The target is a barstar family protein from Actinomycetes, possibly a single domain of a larger chain. Its site is an acidic surface formed by a loop and the helical stretch that follows, and the binder is a nanobody.

Target sequence: MKRFDGNASVRALVARARAAGRVVRIVEGGVDKHSSLVAFAEGLALPEWFGLNLDALNDALRDLADEQGREIELVWDRVGRLHENDPKAYGAILAVLLDIEAERDDLQITVVDR

Starting nanobody: DVQLVESGGGSVQAGGSLRLSCAASGRTSSIKVMAWFRQAPGKEREFVVAINRKYGTTSYADSVKGRFTISVDNAKDTVYLQMNSLKPEDTAVYYCAARSSLYGPIERMDYWGLGTQVTVSS

Residues are numbered sequentially along each chain, not by an antibody convention. On the target, the loop supplies L46 through G51 and N53, and the helical part supplies D55, A56, D59, A60, D63, L64 and E67. All structures here are computed predictions, and all outcomes come from scoring their interfaces rather than from measurement. Each trial mutates the current lead, initially the starting nanobody, and is compared with it.

Trial 1 makes L102E in CDR3, which is inferior by the score. The binder's leucine rests against target D59 and A60, and its backbone hydrogen bonds to D63. The variant has no reliably predicted binding mode, perhaps because a carboxylate is hard to accommodate beside these aspartates in this background.

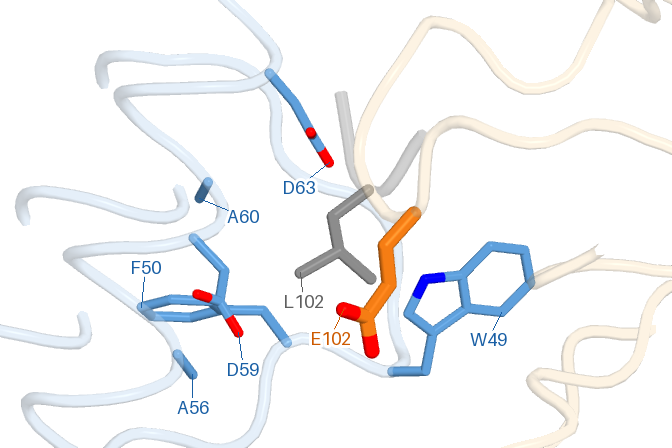
L102E is shown with the old side chain in gray, the new one in orange, and target residues including D59, A60 and D63 in blue. The close-ups each come from a single predicted structure, whose polar contacts are dashed; only those that persist from model to model count as bonds in the text.

Trial 2, V33I/L102E, is superior by the score and becomes the current lead. In CDR1, I33 lies against target W49 as valine did. Binder E102 makes backbone hydrogen bonds to target W49 and D63, although its charge sits near D59, and binder Y55 gains contact with target G51. Since L102E alone is unfavorable, V33I makes the difference, possibly by fitting more snugly against the tryptophan.

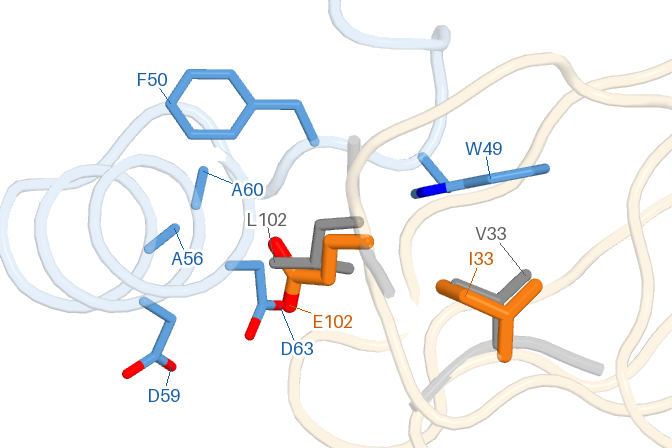
V33I/L102E is shown with target W49, D59, A60 and D63.

In trial 3, the CDR3 mutation I106R is predicted to stabilize the complex greatly, and it joins V33I/L102E in the current lead. Both side chains contact target W49, so the contacts alone do not explain the gain. Arginine can interact favorably with an aromatic ring, and its positive charge plausibly suits the acidic surroundings.

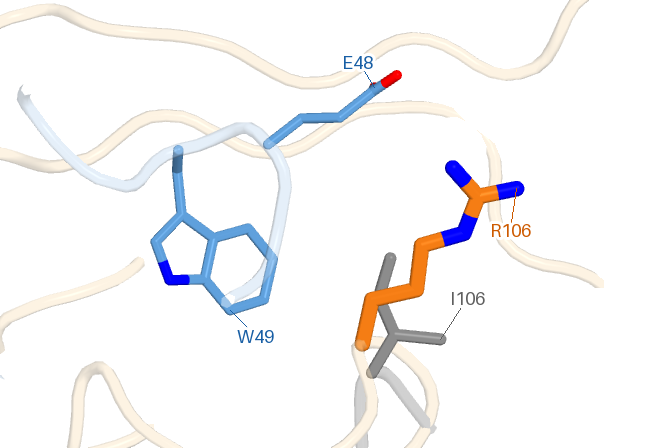
I106R appears beside target E48 and W49.

Trial 4 pairs Y55D/R106D and is predicted to be very harmful. In the current lead, Y55 of CDR2 lies across target G51, N53, D55 and A56, hydrogen bonding to D59 and to the backbone of D55 and A56. Binder R106 meets target W49. The variant cannot be placed with confidence; lost packing and charge repulsion are likely causes, but the two mutations' shares are unresolved.

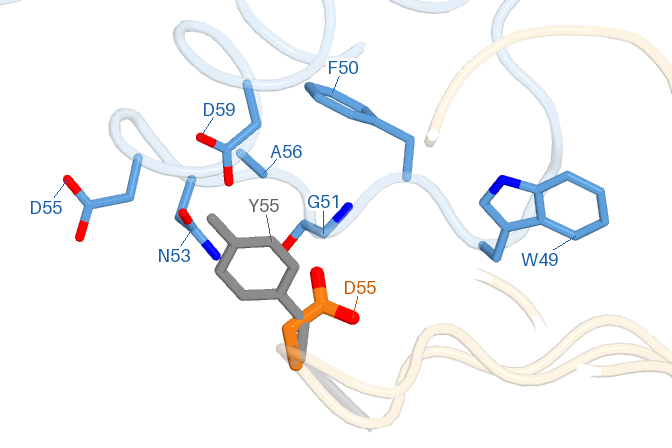
Y55D is laid onto the earlier design's pose, near target G51, N53, D55, A56 and D59.

Trial 5 tests R106L alone, and the result is far inferior by the score. The arginine that lay against target W49 is gone, and no dependable pose emerges. Together with the earlier isoleucine, this suggests that an aliphatic side chain is a poor substitute at this position.

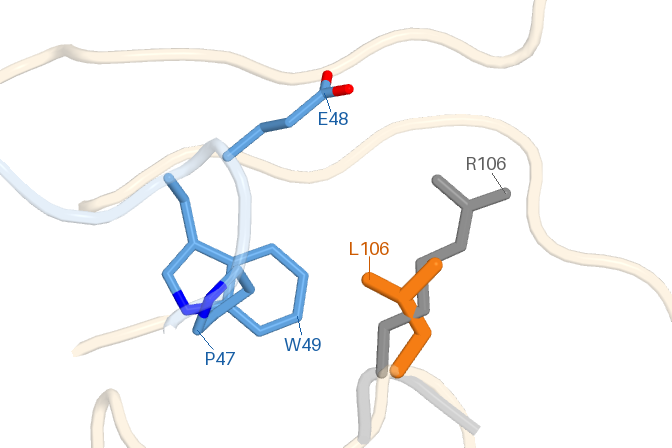
R106L is drawn with target P47, E48 and W49.

With S101I/Y103A in CDR3, trial 6 is predicted to destabilize the complex. Binder I101 touches target E67 but lacks serine's hydrogen bond to it. Binder Y103 covered target L46, D63, L64 and E67, whereas alanine only grazes L46 and P47. The backbone bond from binder E102 to target D63 also disappears, while binder F47 gains contact with target W49. Either mutation could account for the decline.

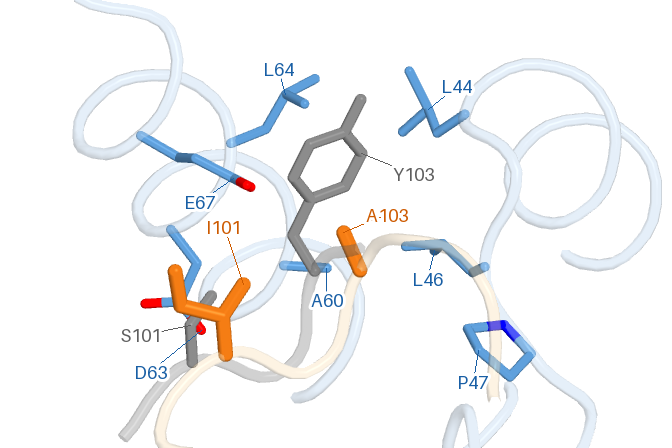
S101I/Y103A is shown among target L46, P47, D63, L64 and E67.

Trial 7, S101R, is inferior by the score. The serine's hydrogen bond to target E67 gives way to salt bridges with D66 and E67 and packing against D63 and D66. These contacts look favorable and do not explain the result, although confining a long, flexible side chain may cost more than they return.

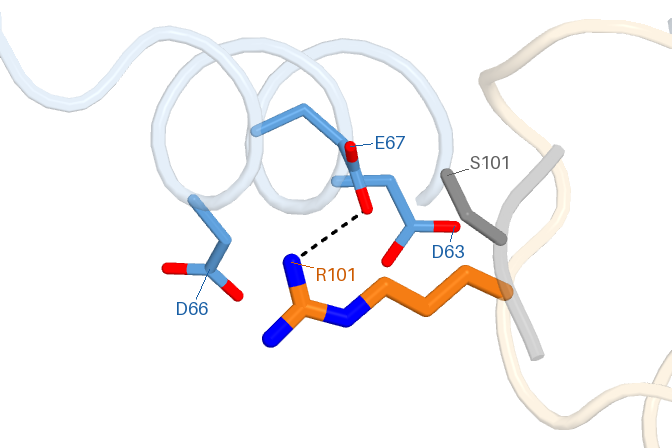
S101R appears with target D63, D66 and E67.

In trial 8, K54T in CDR2 is predicted to be harmful. The lysine forms a salt bridge with target D59, while the shorter, neutral threonine finds no consistent partner. Loss of this charge pairing is the likely cause.

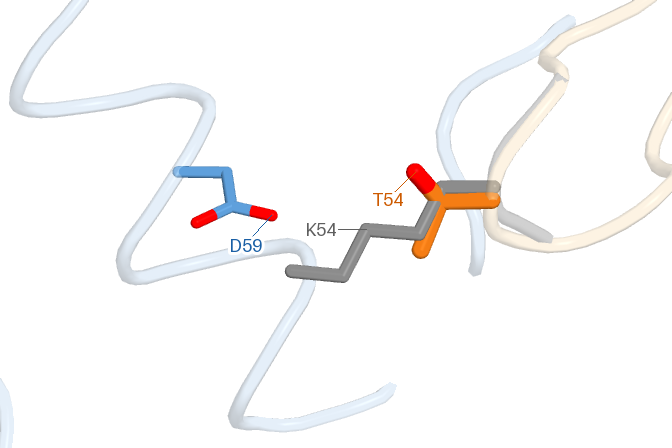
K54T is shown with target D59.

Trial 9 introduces S101E/Y103P and is predicted to destabilize the complex severely. The binder's serine had hydrogen bonded to target E67, and its tyrosine had rested on L46, D63, L64 and E67. How the variant sits is uncertain. Glutamate may be repelled by the acidic helix, and proline may distort CDR3, but neither is tested alone.

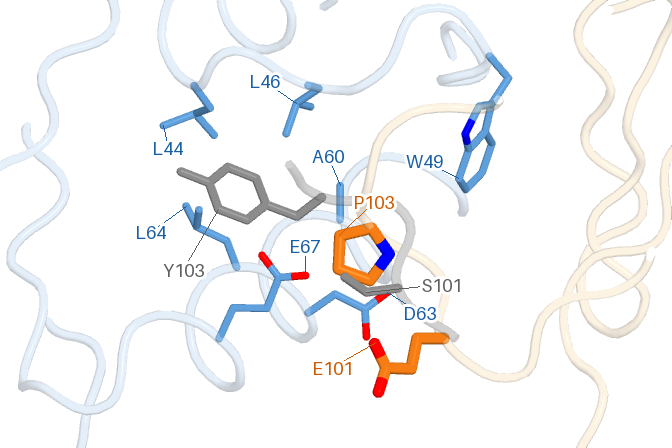
S101E/Y103P is drawn with target L46, D63, L64 and E67.

For R99M/E102L in trial 10, the outcome is far inferior by the score. In the current lead's CDR3, R99 leans on target W49, and the E102 backbone bonds to target W49 and D63. Restoring leucine removes a negative charge near target D59 and D63, yet the variant has no well-defined pose. Losing the arginine may be responsible, though the paired change leaves this open.

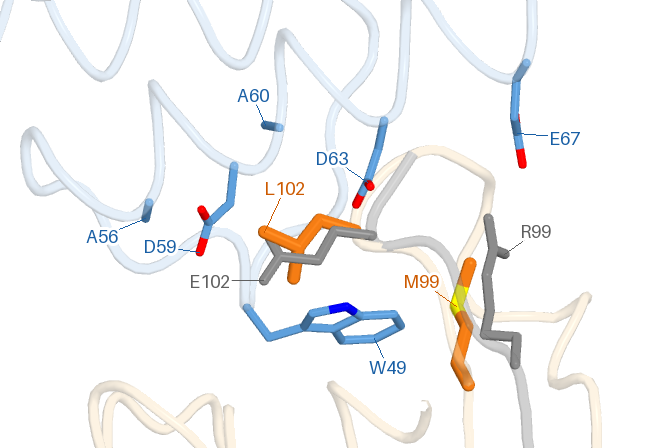
R99M/E102L appears with target W49, D59, A60 and D63.

Trial 11 changes CDR2 with Y55W/T57V, which is predicted to be harmful. Binder W55 covers the same target residues as tyrosine but loses the hydrogen bonds to D59 and the backbone of D55 and A56. Binder V57 likewise stays against target W49 without threonine's bond to its backbone. Since the packing partners are unchanged, the polar interactions of one or both residues appear to matter.

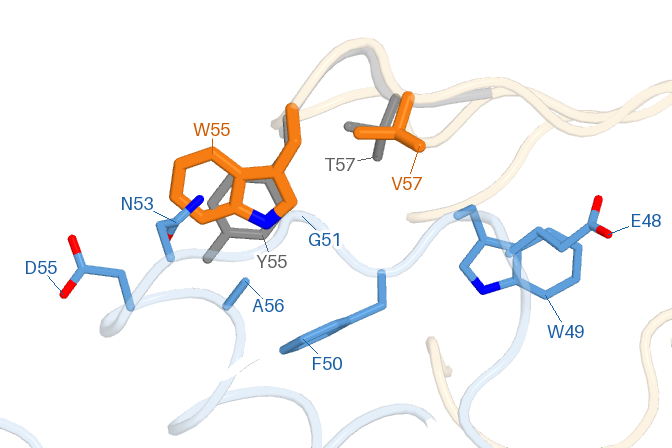
Y55W/T57V is shown with target W49, G51, N53, D55 and A56.

R106M, in trial 12, is predicted to destabilize the complex strongly. Methionine still lies against target W49, so that contact alone is evidently insufficient. Isoleucine, leucine and methionine all fall well short of arginine, which points to its charged guanidinium group as the useful feature.

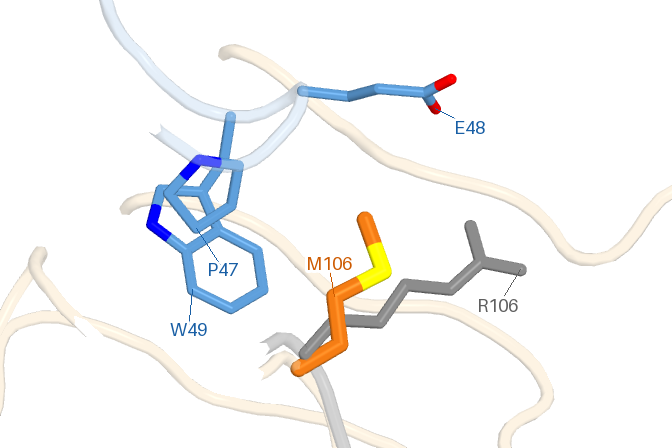
R106M is drawn beside target P47, E48 and W49.

Trial 13 makes S59N in CDR2 and is inferior by the score. Asparagine remains in contact with target E48 but does not reproduce serine's hydrogen bond to it. The short hydroxyl side chain probably has the better geometry for this carboxylate.

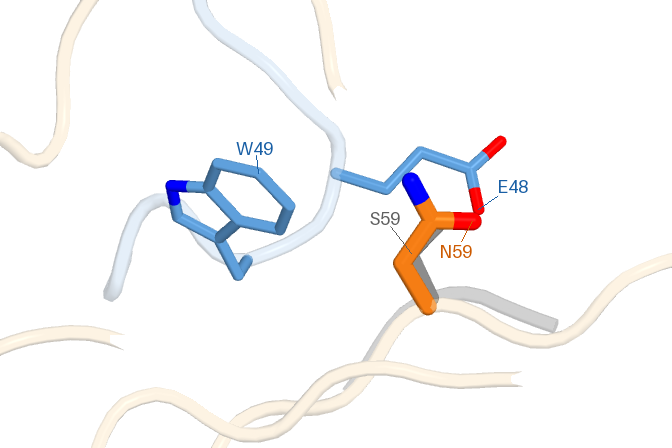
S59N appears with target E48 and W49.

In trial 14, Y103R is predicted to be harmless but no real improvement, so the current lead stands. Arginine keeps contact with target L46 and L64, forms a salt bridge with E67 and hydrogen bonds to the L44 backbone, but it approaches the like-charged target R25. Binder F47 and N52 gain packing against target W49, and binder G104 gains a backbone bond with target A45. Meanwhile, binder R108 loses its salt bridge to target E67, and binder S59 its packing against target E48. The gains and losses seem to cancel.

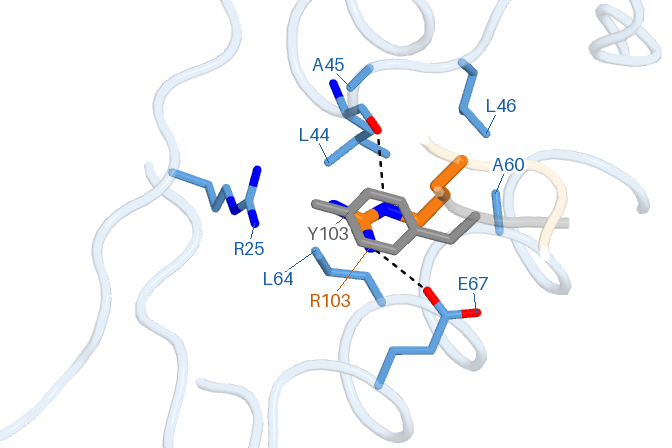
Y103R is shown among target R25, L44, A45, L46, L64 and E67.

Trial 15, Y55S/S59N, is predicted to be very harmful. The original residues engage the target's loop-to-helix junction and E48, respectively, and the variant yields no trustworthy placement. The decline exceeds that of S59N alone, implicating Y55S. Serine retains a hydroxyl but presumably lacks the reach and packing surface of tyrosine.

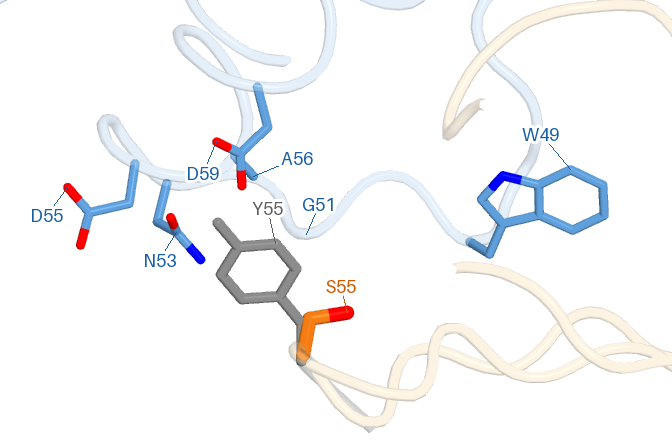
Y55S is laid onto the earlier design's pose, with target G51, N53, D55, A56 and D59.

The CDR2 pair T57I/S59R in trial 16 is far inferior by the score. It removes the small hydroxyl residues that hydrogen bond to the target's W49 backbone and to E48, and the predicted arrangement becomes unreliable. Larger side chains may crowd the target loop, although the effect cannot be assigned to either one.

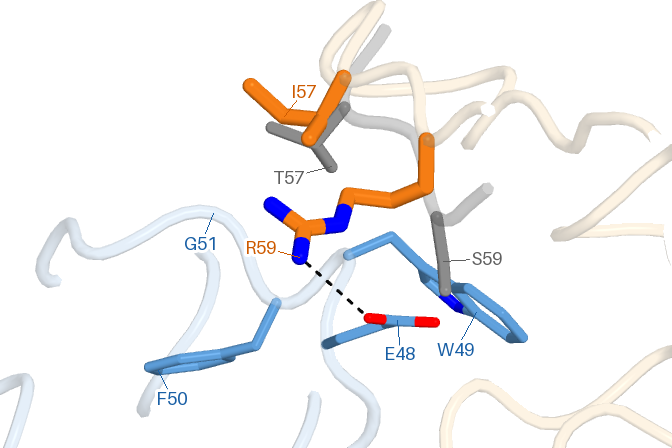
T57I/S59R is drawn with target E48, W49, F50 and G51.

Trial 17 tests S101G, which is predicted to destabilize the complex. Glycine only brushes target D63 and loses the hydrogen bond to E67; it may also loosen CDR3. With arginine likewise unfavorable, this position appears to suit a small hydrogen bond donor.

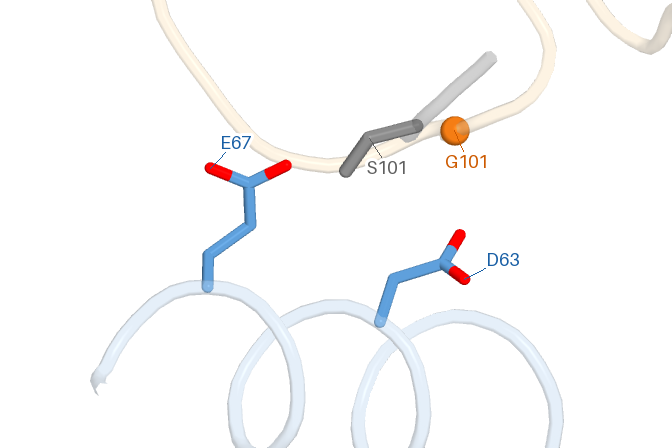
S101G appears with target D63 and E67.

In trial 18, Y103V is far superior by the score and enters the current lead. Valine gives up tyrosine's contacts with target L46 and E67, retains D63 and L64, and adds A60. A compact, branched hydrophobic group may sit better against this helix than the longer tyrosine or arginine. Alanine may be too small and proline too restrictive, though both were tried only alongside another mutation.

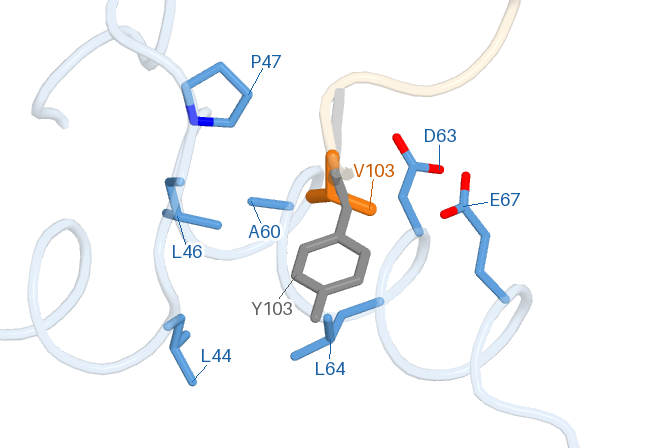
Y103V is shown with target L46, A60, D63, L64 and E67.

The best design overall is therefore V33I/L102E/Y103V/I106R. It is far superior to the starting nanobody by the score, and its interface is predicted with confidence.

Final nanobody: DVQLVESGGGSVQAGGSLRLSCAASGRTSSIKIMAWFRQAPGKEREFVVAINRKYGTTSYADSVKGRFTISVDNAKDTVYLQMNSLKPEDTAVYYCAARSSEVGPRERMDYWGLGTQVTVSS

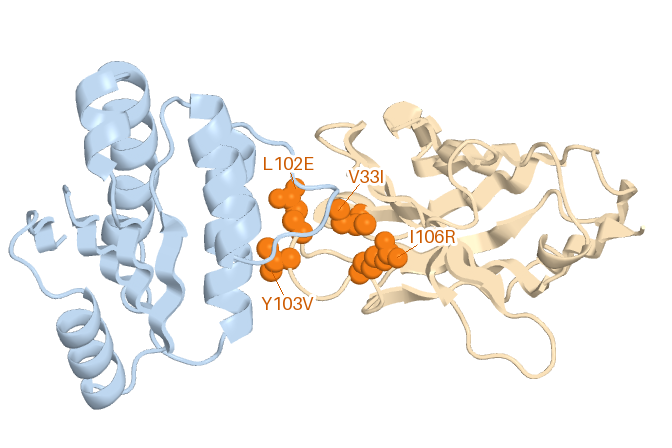
The whole final complex is shown with the target in pale blue, the binder in pale orange, and the side chains that differ from the start as orange spheres.

The predictions favor a binder that surrounds target W49 and meets the neighboring acidic residues with well-placed polar groups. Binder I33, A50, T57, R99 and R106 contact the tryptophan. The clearest preference among them is for arginine at 106, and isoleucine is favored over valine at 33 when E102 is present. Against target A60, D63 and L64, the preferred residue at binder position 103 is a compact hydrophobic valine.

Around this core, the predictions favor tyrosine at binder position 55 for both packing and hydrogen bonding, lysine at 54 to pair with target D59, and small hydroxyl side chains at 59, 101 and probably 57. Binder K32 and R108 form modelled salt bridges with target D63 and E67, but neither is varied. Binder E102 is accommodated, without evidence that its charge helps.

The changes to avoid, by these predictions, are hydrophobic replacements for binder R106, loss of the CDR2 hydrogen bonds and, on the weaker evidence of paired mutations, acidic residues at 55, 101 or 106 and proline at 103. Positive charge is not a general remedy on this acidic target: arginine is predicted to be very helpful at binder position 106, neutral relative to tyrosine at 103, and harmful at 101.